Client: My target is small ribosomal subunit protein bS6, from the Bacteroidota/Chlorobiota group: MSTTRHYETTVIINGMLEEKQISDAVERVSDFITKHGGSISEADHWGRKRLAYPISKKNNGYYVRFEYTAPGEIVAPLARHCRIDDDVLRELTLVLSDRDLKKREETAARIAEAEAAAAEAAENDDDDDDDDDDM

My starting design is an 88-residue minibinder: GEEEEIFEKLTDFLWDLRILKVKLKNPRYDPEQLLEYFLYLYREFVELYREDGAEVSEEFREFFEELSELFRAYYRAFKKKIEKEENQ

What does the site look like?

Consultant: Every structure and outcome here is a computed prediction, not an assay result. The binder's first helix lies across the target's sheet, near T10, I12, W46, L89, R90 and L92, and reaches the target loop bearing L51 and Y53. The binder's next loop and second helix approach a target helix running through D100 and I111. We compare each mutant with the baseline, the best design so far.

Client: Does Y37K make the binder less effective?

Consultant: Yes, it is predicted to be less effective. Y37, in the binder's second helix, rests against the target's L92 and L94. With lysine, the complex cannot be modelled reliably, so the new contacts are unknown. A charged, flexible chain is probably a poor replacement for a ring covering two leucines.

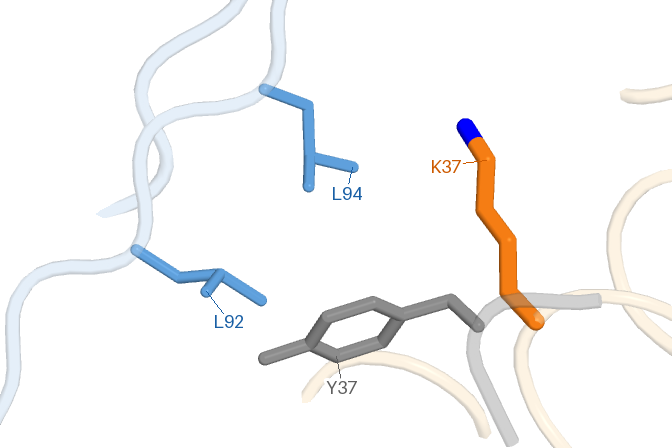
Y37K near the target's L92 and L94, with the old side chain gray, the new one orange and target residues blue. The close-ups each come from a single predicted structure, whose polar contacts are dashed; a bond that most other predictions lack is treated as absent in the text.

Client: How does K23Q alter the interaction?

Consultant: The predicted interaction is diminished. K23, in the binder's first helix, forms a salt bridge with the target's E8 and leans on its W46. Glutamine only grazes the target's E8, L92 and L94. The binder's R28 picks up a contact with the target's I111, but that apparently cannot replace the charge pair.

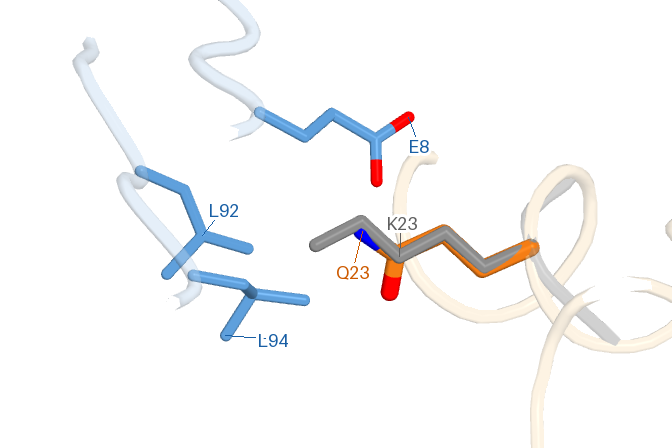
K23Q with the target's E8, L92 and L94, the old binder overlaid on the new pose.

Client: Gain, loss or no change from I19F?

Consultant: A large predicted loss. The binder's I19, also in the first helix, nestles among the target's T10, I12 and L92. The mutant yields no trustworthy binding arrangement. Both residues are hydrophobic, so the likely problem is fitting a broad, rigid ring against the sheet.

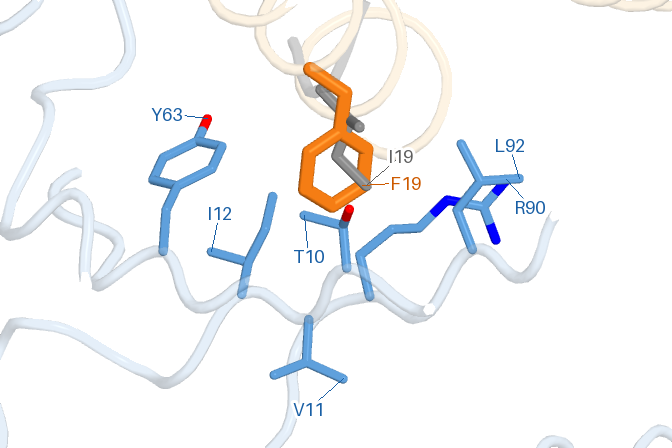
I19F amid target residues including T10, I12 and L92.

Client: Is the binder less effective with N26K?

Consultant: No, it is predicted to be more effective. N26, in the loop after the binder's first helix, hardly reaches the target's W46, whereas lysine lies against it. Lysine's long hydrocarbon stem and positive tip both suit an aromatic ring, which may explain the gain. N26K joins the baseline.

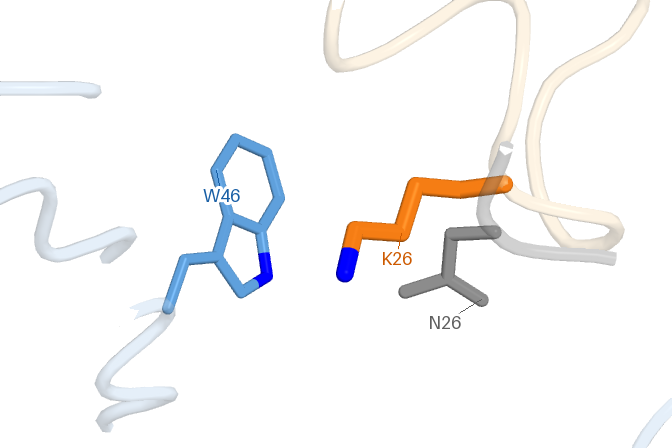
N26K beside the target's W46.

Client: What does D30N do to the interaction?

Consultant: It diminishes it, by prediction. In this baseline, the binder's loop residue D30 has no lasting target contact. Asparagine hydrogen-bonds to the target's D100 and touches its K103, yet fares worse, so the contacts don't explain the result.

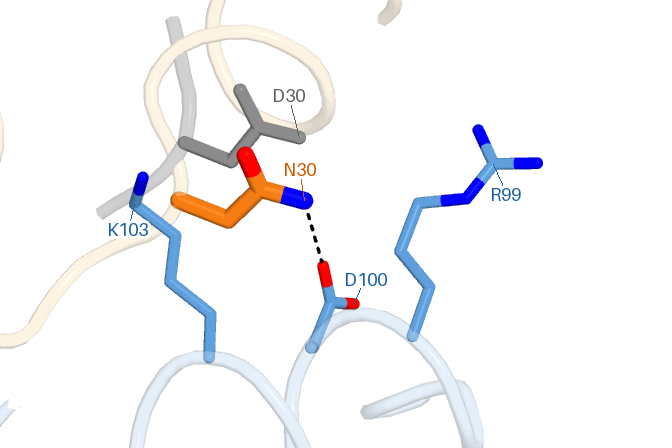
D30N near the target's R99, D100 and K103.

Client: Gain, loss or no change from E66Q?

Consultant: Essentially no predicted change. E66, in the binder's third helix, only brushes the target's Y53, while glutamine meets M135 at the target's tail. The charge seems to matter little here, and the baseline keeps E66.

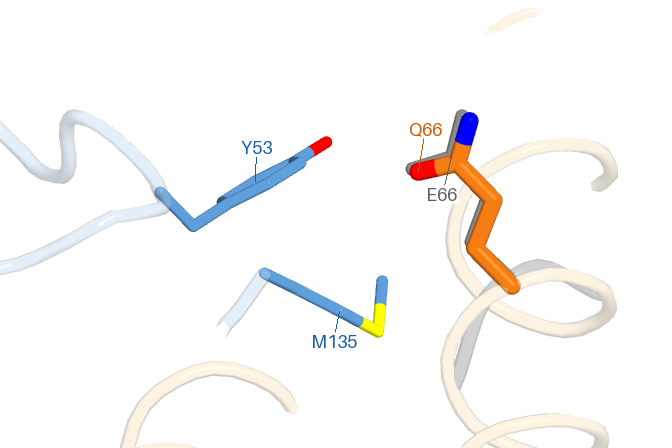
E66Q with the target's Y53 and M135, the old binder overlaid on the new pose.

Client: Does R18A+V22E render the binder less effective?

Consultant: No, the prediction is more effective. Both positions are in the binder's first helix. R18 contacts the target's L51 and I55 and hydrogen-bonds to its Y53 backbone; alanine just skims its L51 and Y63. E22 keeps valine's contacts with the target's W46 and K49 and adds Y63. The binder's K26 now sits near the like-charged K49, and an acid may suit that positive neighbourhood. Neither substitution can be credited alone, and both enter the baseline.

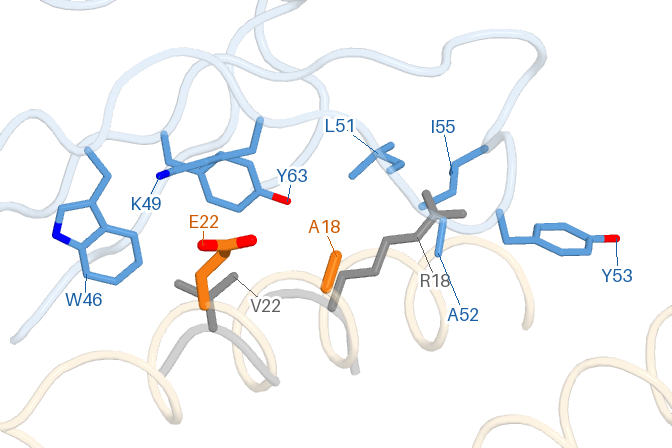
R18A+V22E with target residues including W46, K49, L51, Y53 and Y63.

Client: How does K23I affect the interaction?

Consultant: It is greatly diminished in the prediction. Isoleucine touches the target's L94 but gives up the E8 salt bridge and the W46 contact. The binder's D16, P27 and R28 also lose contacts with the target's L92, I111 and R65, respectively. With both polar and hydrophobic replacements faring worse, lysine's charge and reach look important.

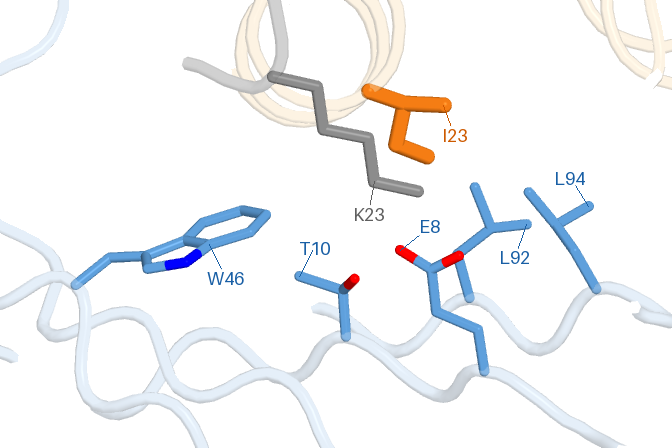
K23I with the target's E8, T10, W46, L92 and L94.

Client: Gain, loss or no change from K25P?

Consultant: A large loss is predicted. The binder's K25 has only a glancing contact with the target's D133, yet the mutant has no dependable modelled placement. Proline lacks the backbone hydrogen a helix needs, so it may distort the end of the first helix and the adjoining loop.

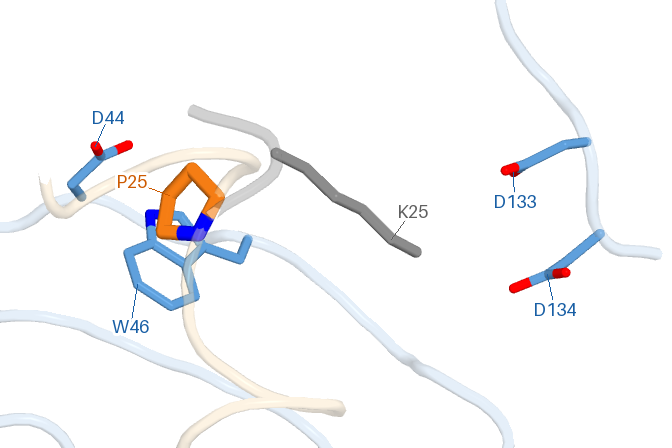
K25P near the target's D44, W46, D133 and D134, the mutant overlaid on the earlier design's pose.

Client: Does A18K+R28V make the binder less effective?

Consultant: Yes, less effective by prediction. K18 presses more fully on the target's L51 and Y63 than alanine does. In the binder's loop, R28 bridges to the target's E42 and E67, despite the like-charged R65 nearby; valine instead touches the target's R104 and T107. Around position 18, the binder's W15 and I19 gain contact with the target's Y63 as E22 loses it, and W15 leaves the target's I55. Crowding or lost salt bridges could be responsible, but this pair cannot separate them.

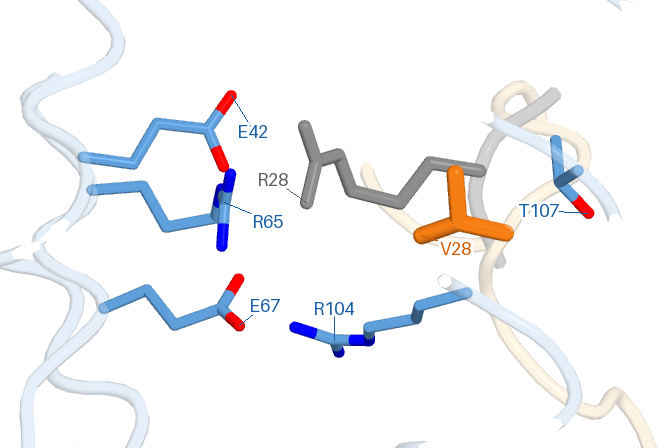
R28V with the target's E42, R65, E67, R104 and T107.

Client: How does A18F alone change the interaction?

Consultant: The predicted interaction is sharply diminished. The ring goes beyond alanine's light touch, contacting the target's K49, L51 and Y63. Despite some new contacts elsewhere, the binder's L14 and W15 lose the target's I55, and D16 loses its L92. Bulk at 18 probably unseats the helix's other side chains.

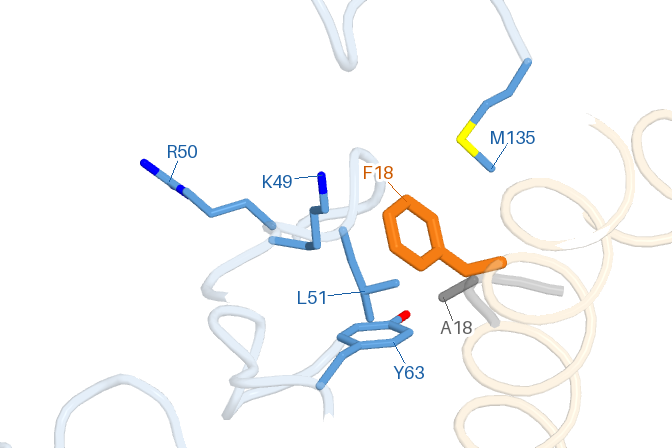
A18F with target residues including K49, L51 and Y63.

Client: Gain, loss or no change from W15L?

Consultant: A predicted gain. In the binder's first helix, leucine meets the same target residues as tryptophan: I12, L51, I55, L89 and R90. The binder's L70 gains the target's A52, while D16 loses L92, Y37 loses L94, and K26 moves away from the like-charged K49. The smaller side chain may let the binder settle better into this mostly hydrophobic patch. W15L is carried forward.

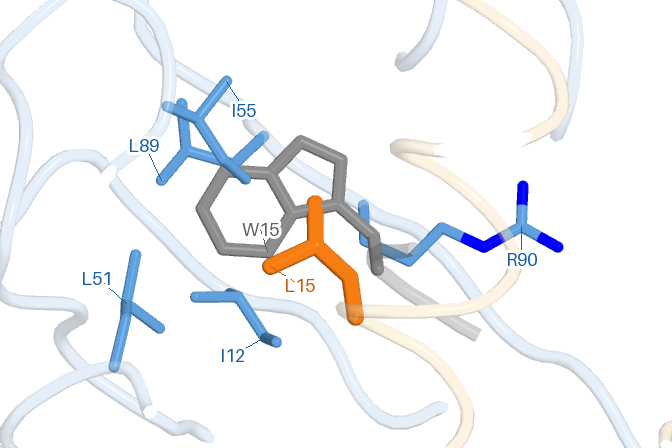
W15L among the target's I12, L51, I55, L89 and R90.

Client: Is the binder less effective with R28Q?

Consultant: No, it is predicted to be about equally effective. Glutamine gives up the salt bridges to the target's E42 and E67 and touches its R104, while the binder's P27 gains the target's T107. Arginine also sits close to the target's positive R65 and R104, so attraction and repulsion may roughly cancel. That cautions against blaming lost salt bridges for A18K+R28V. R28 stays.

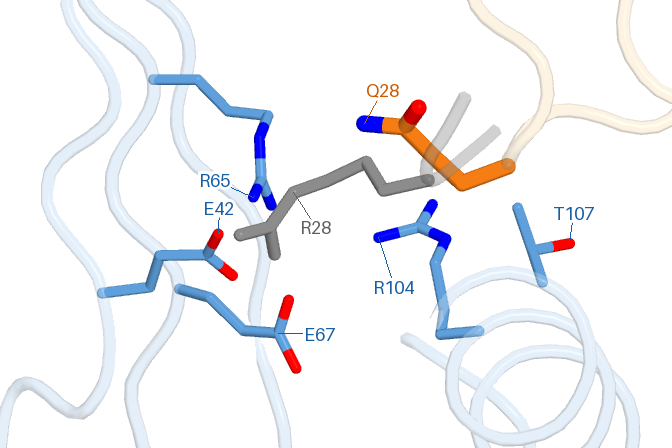
R28Q with the target's E42, R65, E67, R104 and T107.

Client: What does Q33T do to the interaction?

Consultant: It leaves the predicted interaction much the same. Q33, in the binder's second helix, hydrogen-bonds to the target's D100; the shorter threonine makes no persistent contact. That bond seems worth little, perhaps because water can replace it. The baseline keeps Q33.

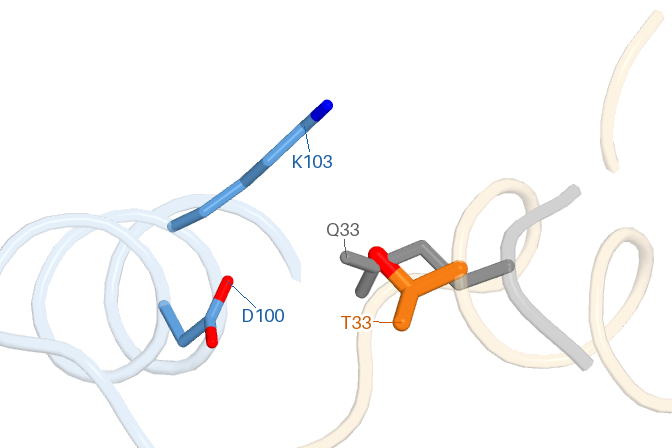
Q33T near the target's D100 and K103.

Client: Gain, loss or no change from E32Q?

Consultant: No real change is predicted. At this position in the binder's second helix, neither side chain holds a contact with the target, so removing the charge presumably disturbs little. E32 stays.

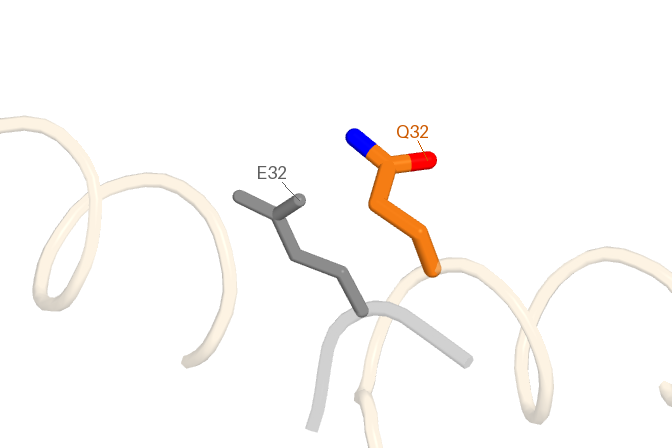
E32Q, with no target residue close enough to draw.

Client: Does L70R render the binder less effective?

Consultant: Yes, it is expected to be less effective. L70, in the binder's third helix, rests on the target's A52. Arginine keeps that contact and adds a hydrogen bond to the A52 backbone. The contacts don't explain the loss, though partly burying a charge may cost more than the bond returns.

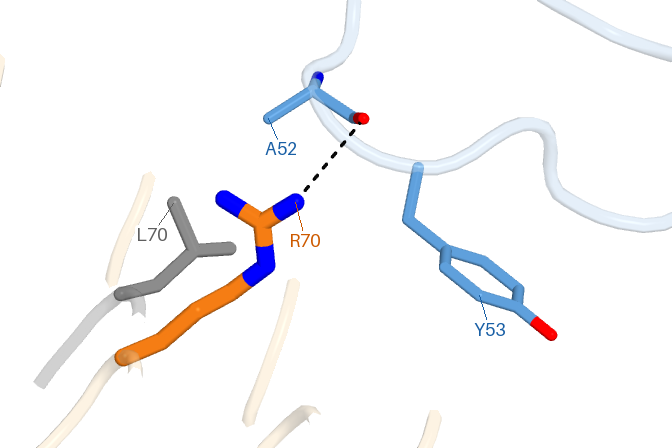
L70R beside the target's A52 and Y53.

Client: How does I19M alter the interaction?

Consultant: The modelled interaction is diminished. Methionine retains the target's T10, I12 and L92 and adds R90. Elsewhere, the binder's E22 loses the salt bridge it makes to the target's K49 in this baseline, R28 trades the target's E67 for D44, and Y29 leaves its R104. Together with I19F, this suggests the spot suits isoleucine's compact, branched shape.

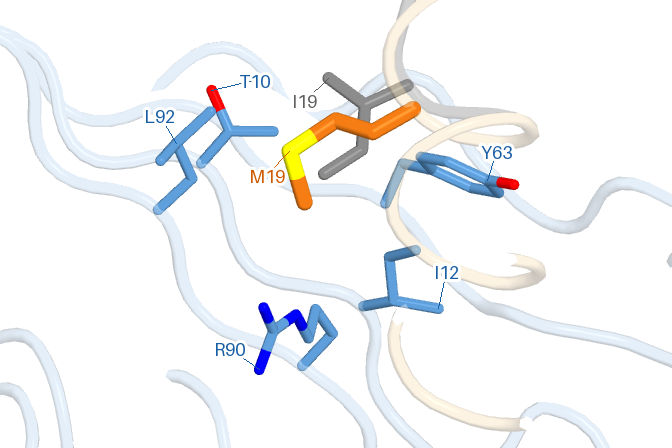
I19M with the target's T10, I12, Y63, R90 and L92.

Client: Gain, loss or no change from T11E+Y37K?

Consultant: A predicted loss. In the binder's first helix, E11 touches the target's I55 just as threonine does. K37 contacts the target's L94 in place of tyrosine's L92, and the binder's E66 loses the target's Y53. Both substitutions put charges against hydrophobic residues. Y37K alone hurt the starting design, making it a suspect, but the effect of T11E is unresolved.

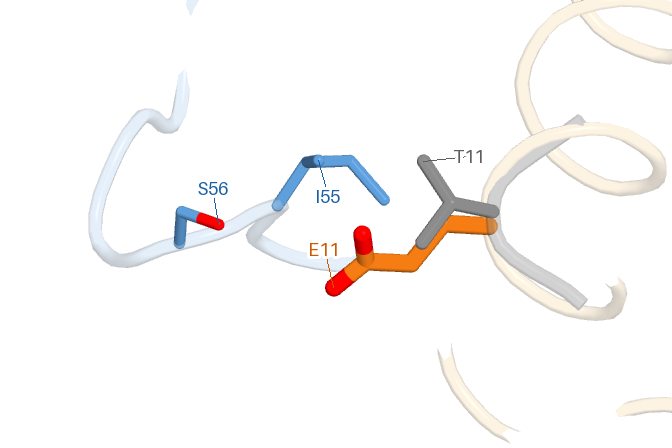
T11E near the target's I55 and S56.

Client: Which design is best overall?

Consultant: The one carrying W15L+R18A+V22E+N26K, predicted to bind far better than the start, with a confidently modelled interface: GEEEEIFEKLTDFLLDLAILKEKLKKPRYDPEQLLEYFLYLYREFVELYREDGAEVSEEFREFFEELSELFRAYYRAFKKKIEKEENQ

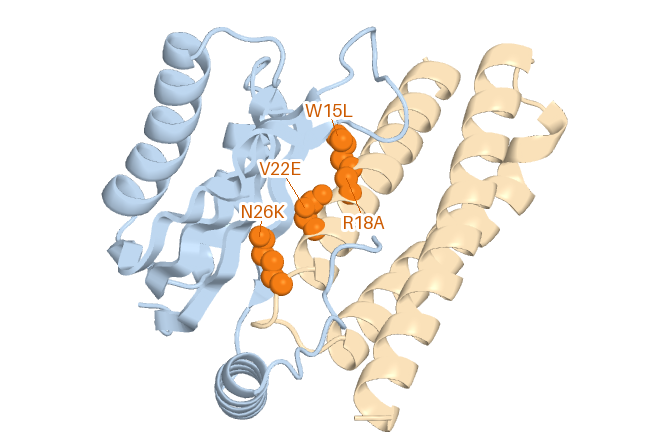
The whole final complex, with the target pale blue, the binder pale orange and side chains that differ from the start as orange spheres.

Client: What does this target want from a binder?

Consultant: The predictions favor a closely seated first helix with medium-sized hydrophobic side chains at its centre: leucine at 15 for the patch around the target's I12, L51 and L89, and isoleucine at 19 against its T10, I12 and L92. They favor a small residue at 18 together with glutamate at 22, which pairs with the target's K49.

Lysine is preferred at 23, bridging to the target's E8, and at 26, lying against its W46. The binder's Y37 and L70 suit the target's L92 and A52. The binder's D12 and D16 form modelled salt bridges with the target's R90, though no mutant tests them.

Positions 28, 32 and 66 tolerate glutamine, and 33 tolerates threonine, without predicted benefit. The predictions argue against bulky rings at 18 or 19, methionine at 19, uncharged replacements at 23, proline at 25, asparagine at 30, and positive charges at 37 or 70. Throughout, they seem to reward fit more than extra contacts.